Nanobody variants against a small acid-soluble spore protein

The helical site on this small acid-soluble spore protein poses a mixed chemical problem: glutamates crowd beside leucines and a tyrosine, with basic residues nearby. A binder has to cover nonpolar surface while leaving the charges with water or a partner.

Target sequence: MRKKKELTEAEKRDLAMKYEVAEELGLLEKVERYGWRGLTSRESGRIGGIMGTRKTAERKRTEADKVDRVDT

Starting nanobody: QVQLVESGGGMVQPGGSLRLSCAASGFELGIYRMSWVRRAPGKGPEWVSTISYVTDITYYADSVKGRFTISRDNAKNTLYLQMNSLKPEDTALYYCARVGRKRSGGITYTHWGQGTQVTVSS

A model of the two together, with the target as the first chain:
């Protein structure tokens, strides 16, 4: 495992989102075993596409003063 | 293969402290979102705290904020809950859980330990 780097709050949110999207697509166990380099171009593209859509939704929520919380 | 084993529970007086541990095996704990969930007598599961994927961003239920601290040691593959200023209402069976998402967008707990009992008696 690589050493942890100092990340901005935005970078931390993006990194966490990347893992969340990978988990939703059933790819997190693959990332755990083989790293991000173990994903196909299609799999990586799916993650990137969903991240783009989700970041747009997050900006709209922030503009509406919504608070990020873990769903129950 | 995935296993979670909680420990560190016990009996303590109000105002006391306990540190719970959760030993994980079969997966790298630091990659996944992990939670502590508790179950008081006669009640359903109550979310206590969550630590985020990789980045160690933490979240707490309002009832424990300022008193409890979630953390993990990735080298030991172990999750912790430091509980300070304990109250009788904190009495519960405390579970370590790996968090996932439902397709509907809600959260779910995909794997649980067997729990460790915390009893705070006045």
């Amino acid at each position: 495992m690589r050493k942890k780097k100092e990340l901005t709050e935005a970078e931390k949110r993006d990194l966490a989102m990347k893992y969340e999207v990978a988990e939703e697509l059933g790819l997190l166990e693959k990332v755990e075993r083989y790293g991000w380099r173990g994903l196909t171009s299609r799999e990586s593209g799916r993650i990137g596409g969903i991240m783009g859509t989700r970041k747009t939704a997050e900006r709209k929520r922030t503009e509406a003063d919504k608070v990020d919380r873990v769903d129950t | 293969q995935v296993q979670l084993v909680e420990s560190g529970g016990g009996m303590v007086q109000p105002g006391g402290s306990l540190r719970l541990s959760c030993a994980a095996s079969g997966f790298e704990l630091g990659i996944y979102r992990m939670s502590w969930v508790r179950r008081a007598p006669g009640k359903g599961p109550e979310w206590v705290s969550t630590i985020s994927y990789v980045t160690d961003i933490t979240y707490y239920a309002d009832s424990v904020k300022g008193r409890f601290t979630i953390s993990r040691d990735n080298a030991k593959n172990t999750l912790y809950l430091q509980m300070n200023s304990l109250k009788p209402e904190d009495t519960a069976l405390y579970y370590c859980a790996r968090v996932g998402r439902k397709r509907s967008g809600g959260i779910t707990y995909t794997h649980w330990g067997q729990g460790t009992q915390v009893t705070v008696s006045s």

Numbering is sequential along each chain. Every structure and every effect on binding here is a computational judgment, not a measurement. Each mutant is a binder made from, and compared with, the parent sequence, meaning the best design so far.

True or false: T55V weakens predicted binding.

Result: False, it strengthens it. In CDR2, both side chains rest against target K12 and L15. Replacing a hydroxyl with a methyl probably suits the leucine and the lysine's hydrocarbon stem. T55V joins the parent sequence.

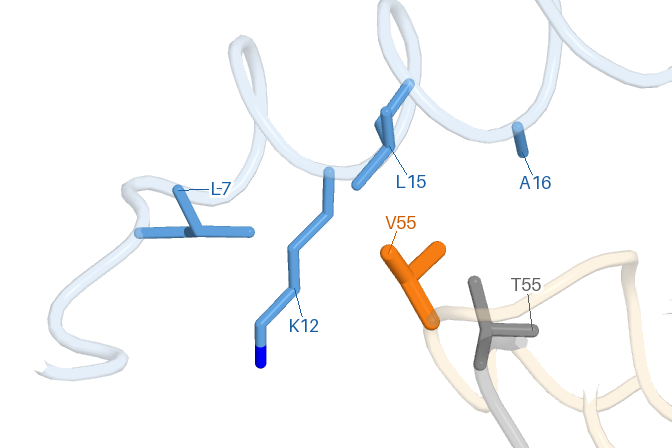
T55V near target K12 and L15, with the old side chain gray, the new one orange and target residues blue. In every panel, a dashed line is a polar contact in that particular model; the text follows the consensus of the predictions, so the two can differ.

Is R98K a gain-of-affinity edit?

Result: No, predicted affinity is about the same. This CDR3 position loses its salt bridge to target E29, which therefore seems dispensable. R98 stays.

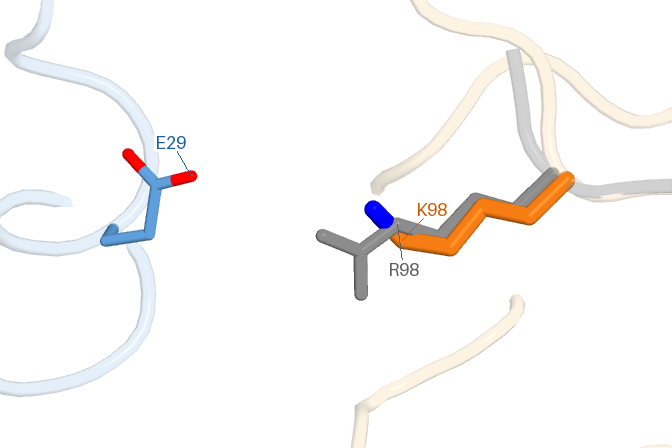
R98K beside target E29.

Would you expect Y109F to help the binder engage the target?

Result: No, modelled engagement seems unaffected. Either CDR3 ring lies against target V70, suggesting the hydroxyl adds little. Y109 stays.

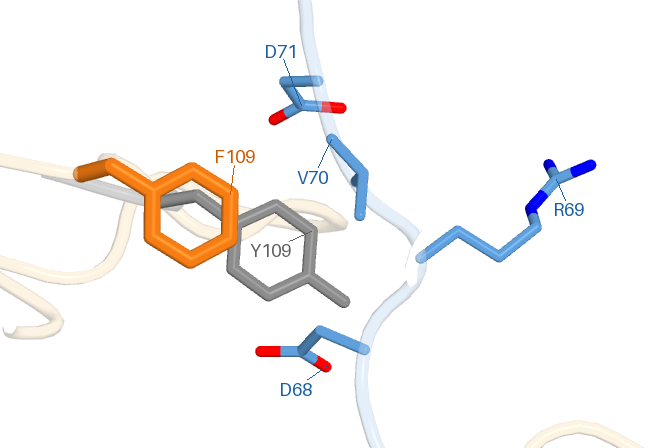
Y109F near target R69, V70 and D71.

In your opinion, does Y53E/I57E/R101Y/T108N push affinity up or down?

Result: Far down, in the prediction. In the parent sequence, CDR2's Y53 hydrogen-bonds to target E23 and I57 meets target K12 and R13. CDR3's R101 pairs with target E20 and E24, while T108 has no steady partner. The mutant cannot be placed reliably. Added negative charge may repel the glutamates, but no single edit can be blamed.

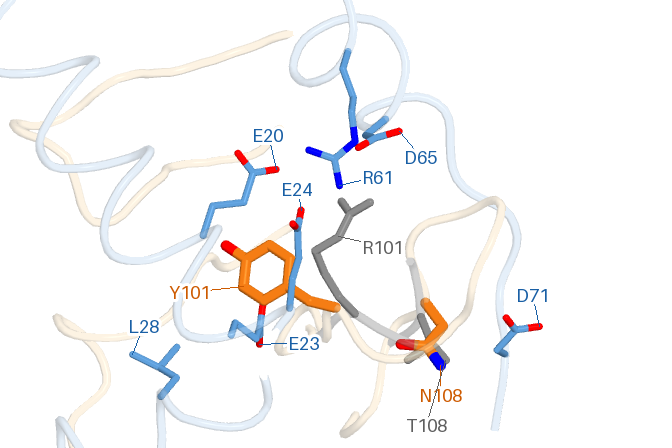
R101Y/T108N laid onto the parent's pose, with target E20, E24 and R61.

True or false: V55W makes the nanobody a weaker binder.

Result: True, it is predicted to be much weaker. Valine fits against target K12 and L15, whereas tryptophan leaves the binding geometry uncertain. The indole is probably too bulky here.

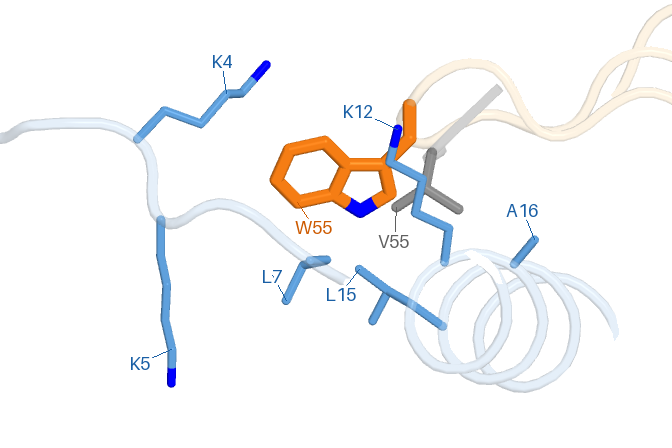
V55W near target K12, L15 and A16.

Does Y59L bring a gain in affinity?

Result: No, computed affinity hardly changes. This CDR2 position trades contact with target E63 for target K66, perhaps an even exchange. Y59 stays.

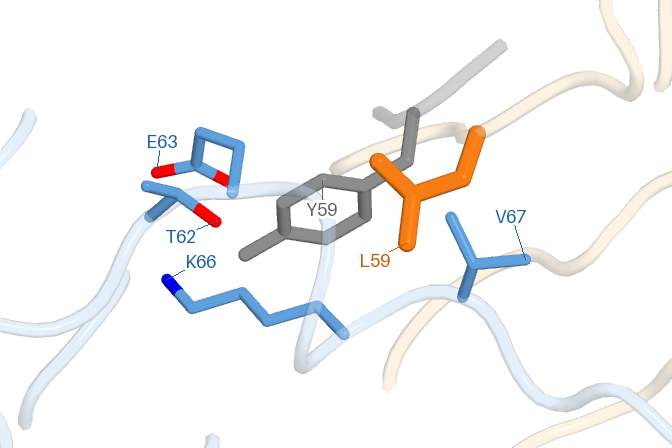
Y59L near target E63 and K66.

Should G105P help the binder engage?

Result: No, it is expected to hinder engagement severely. This CDR3 glycine has no lasting target contact, so contacts do not explain why the mutant finds no clear placement. Proline may forbid a backbone shape the loop needs.

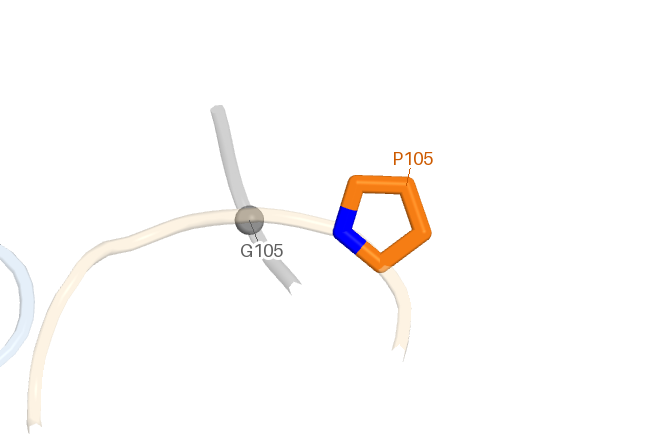
G105P laid onto the parent's pose, with no target residue close enough to draw.

Which way would you say Y59F moves affinity?

Result: Predicted affinity falls steeply. Tyrosine touches target E63, while the phenylalanine mutant has no dependable docking arrangement. The tolerated leucine also lacks a hydroxyl, so that loss alone is no explanation, and the contacts offer no other.

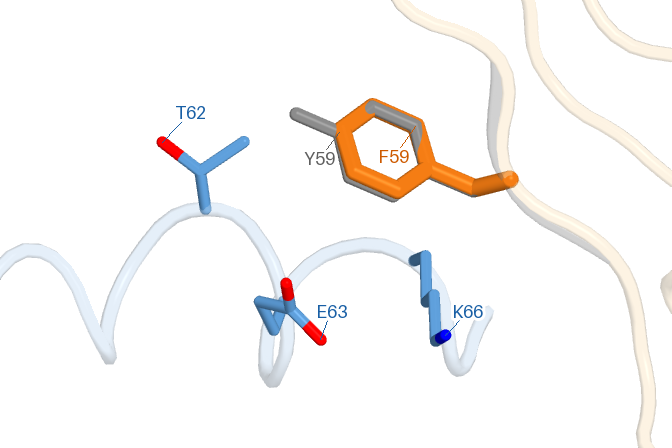
Y59F laid onto the parent's pose, near target E63 and K66.

True or false: I31A/Y32Q/V55W/I107A weakens binding.

Result: True, predicted binding is far weaker. CDR1's I31 and Y32 normally cover target L28 and E32, V55 meets target K12 and L15, and CDR3's I107 touches target D68. The mutant's contacts are uncertain. Smaller side chains may sacrifice packing, but V55W is already very damaging alone.

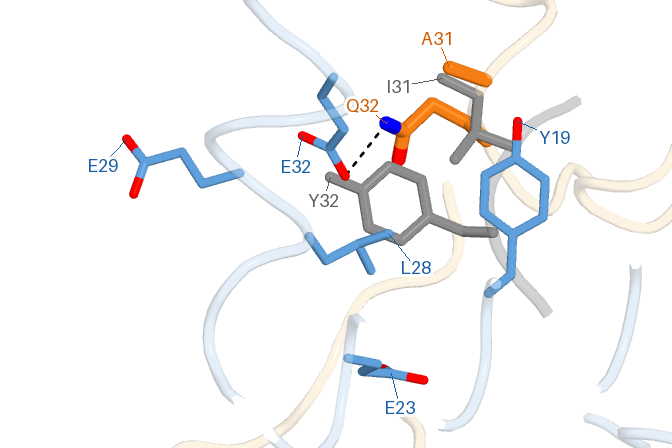
I31A/Y32Q near target Y19, L28 and E32.

Is E28Y/I31L/V55P/Y59R a gain-of-affinity combination?

Result: No, it reduces computed affinity. In the parent sequence, CDR1's E28 and I31 touch target E32, V55 touches target K12 and L15, and Y59 touches target E63. With no trustworthy model of the new complex, the edits' effects cannot be separated.

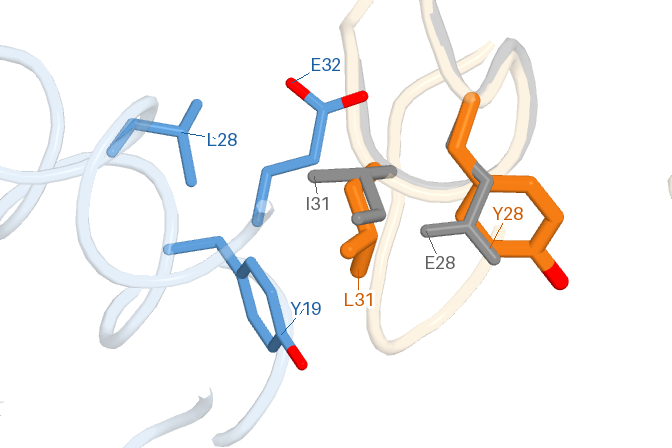
E28Y/I31L laid onto the parent's pose, near target Y19, L28 and E32.

Would you expect I31L alone to help engagement?

Result: No, it is predicted to hinder it greatly. Isoleucine nestles among target Y19, L28 and E32, but its isomer yields no settled arrangement. Since size and hydrophobicity are similar, the branching pattern probably matters.

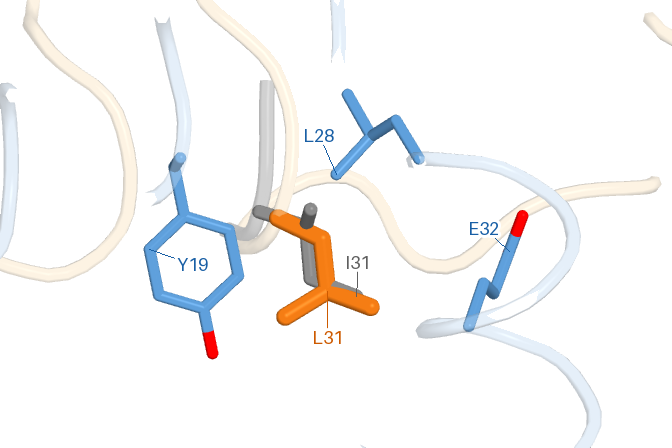
I31L among target Y19, L28 and E32.

What is your view: does Y53V raise or lower affinity?

Result: It sharply lowers modelled affinity. Tyrosine spans target Y19, E20, E23 and L28 and hydrogen-bonds to that E23. The mutant has no convincing fit, plausibly because valine lacks both the reach and the hydroxyl.

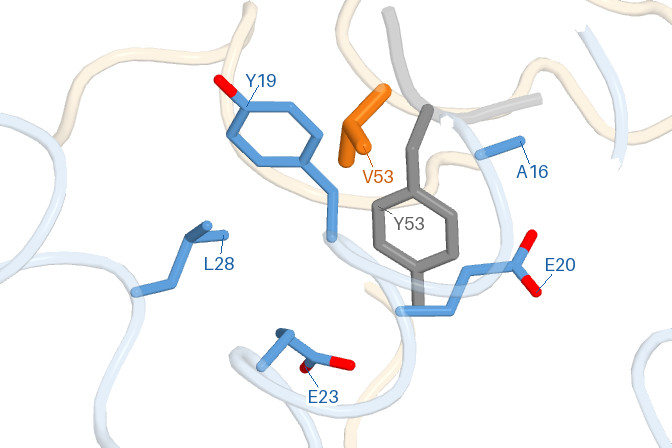
Y53V near target Y19, E20, E23 and L28.

True or false: V99R makes a weaker binder.

Result: False, it is predicted to make a stronger one. In CDR3, valine only grazes target E23, whereas arginine forms a salt bridge with target E20. Binder R101 gives up its bridges to target E20 and E24 for a hydrogen bond to the latter's backbone, and binder I107 gains contact with target E24. The benefit may reflect this whole rearrangement. V99R enters the parent sequence.

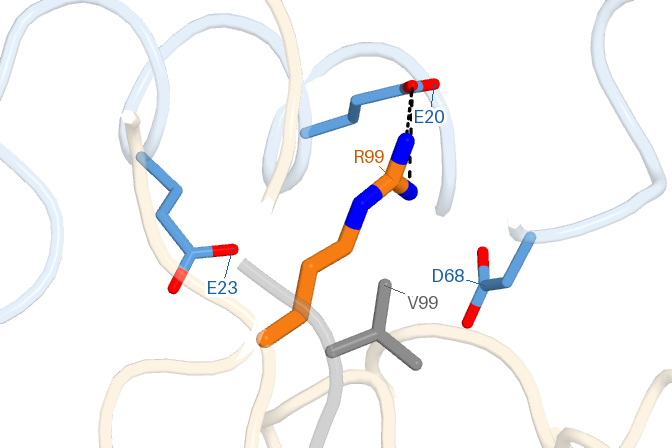
V99R near target E20 and E23.

Does R99V/G100K/K102L/I107Y gain affinity?

Result: Yes, predicted affinity improves. In CDR3, R99V and K102L surrender salt bridges to target E20 and D71, respectively. However, K100 lies against target E23, which glycine scarcely reached, and Y107 shifts from target E24 to pack and hydrogen-bond with target E20. Binder R101 regains its bridge to that glutamate, and framework W47 meets target V70. Better coverage of the acidic patch may be responsible, though no edit is isolated. All four are carried forward.

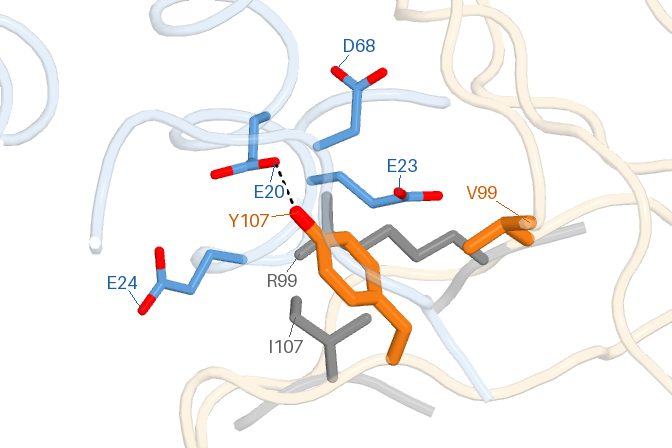
R99V/I107Y near target E20, E23 and E24.

Would Y53D help this binder engage?

Result: No, it should badly hinder modelled engagement. The ring spanning target Y19, E20, E23 and L28 is gone, and the binder's position becomes unclear. Like valine, aspartate is probably too short, and its charge may add repulsion.

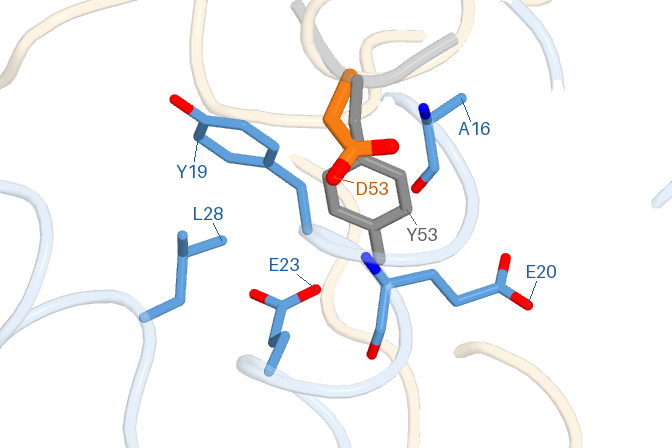
Y53D laid onto the parent's pose, near target Y19, E20 and E23.

Do you think Y32K/T50N/L102H/R103H sends affinity up or down?

Result: Far down, as computed. Binder position 32 exchanges its hydrogen bond to target E32 for a salt bridge to target E23. N50 in CDR2 and the CDR3 histidines make little contact, like their predecessors. The binder shifts, separating its W47, Y53 and R98 from target V70, L28 and E29, respectively. The new charge pair apparently cannot compensate.

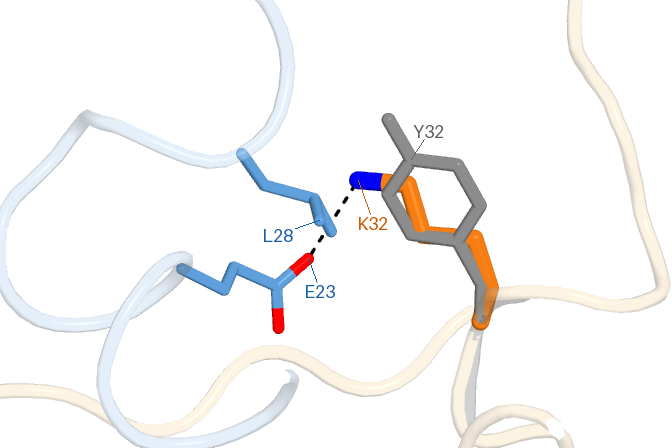
Y32K near target E23 and L28, with the old binder laid onto the new pose.

True or false: E28H weakens the binder's hold.

Result: False; predicted binding barely shifts. Histidine removes a like-charge pairing with target E32 while keeping the packing and backbone hydrogen bond, which may matter more. Binder E28 stays.

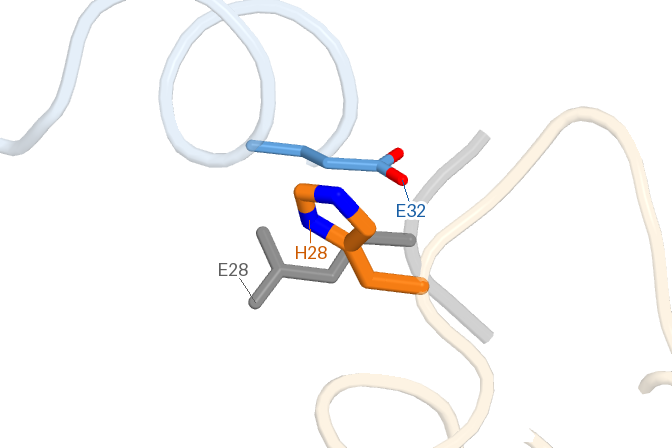
E28H beside target E32.

Is R33S/V54I/V55W/R103K an affinity-raising combination?

Result: No, it greatly reduces predicted affinity. In the parent sequence, CDR1's R33 and CDR3's R103 only brush the target, while V54 and V55 together cover target K12, L15 and Y19. No reliable complex emerges for the mutant, and V55W could suffice to explain that.

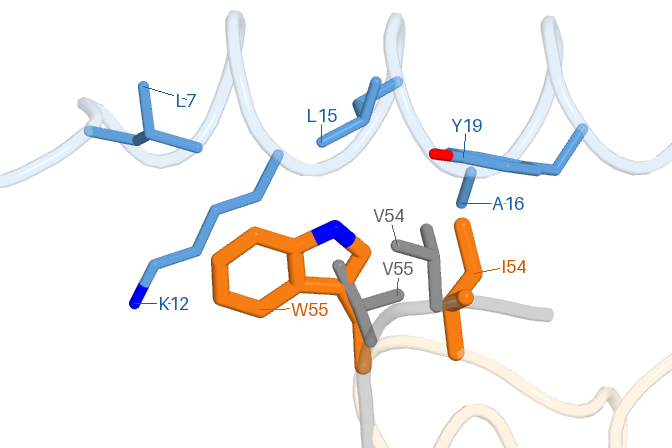
V54I/V55W near target K12, L15 and Y19.

Would you expect E28N to aid engagement?

Result: No, computed engagement seems unchanged. Asparagine also preserves the packing and backbone hydrogen bond with target E32, again suggesting that charge matters little here. Binder W47 gains contact with target V67 without evident benefit. The parent sequence stands.

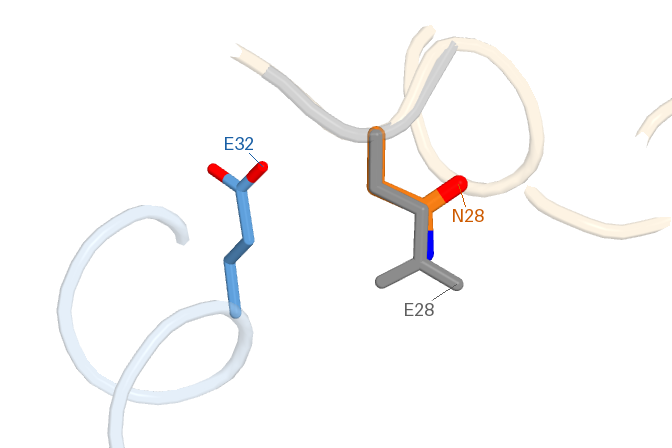
E28N beside target E32, with the old binder laid onto the new pose.

The best design overall carries T55V/G100K/K102L/I107Y, with position 99 back to valine, and is predicted to bind far better than the start.

Final sequence: QVQLVESGGGMVQPGGSLRLSCAASGFELGIYRMSWVRRAPGKGPEWVSTISYVVDITYYADSVKGRFTISRDNAKNTLYLQMNSLKPEDTALYYCARVKRLRSGGYTYTHWGQGTQVTVSS

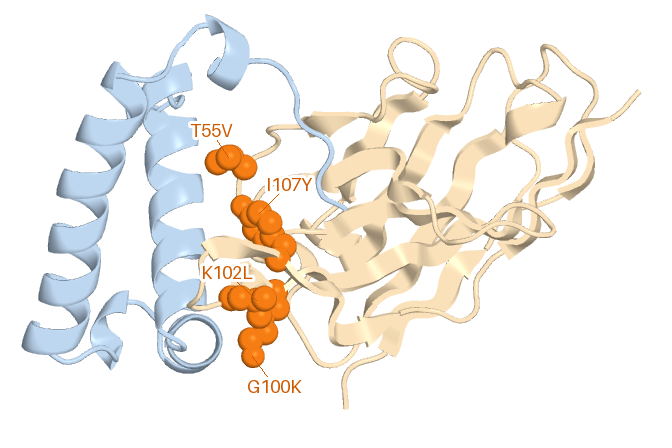
The final complex, with the target pale blue, the binder pale orange and side chains that differ from the start as orange spheres.

Against this target, the predictions favor closely fitted side chains in CDR1 and CDR2: isoleucine at 31 and tyrosine at 53 around target Y19, a compact nonpolar valine at 55 against target K12 and L15, and probably tyrosine at 32. In CDR3 they favor basic and hydrogen-bonding side chains, with K100, R101 and Y107 together facing target E20, E23 and E24. Binder positions 28, 98 and 109 tolerate the single edits tried.

The predictions disfavor tryptophan at 55, short or acidic residues at 53, proline at 105, and even the mild-looking I31L and Y59F. They appear to reward overall fit more than any one salt bridge.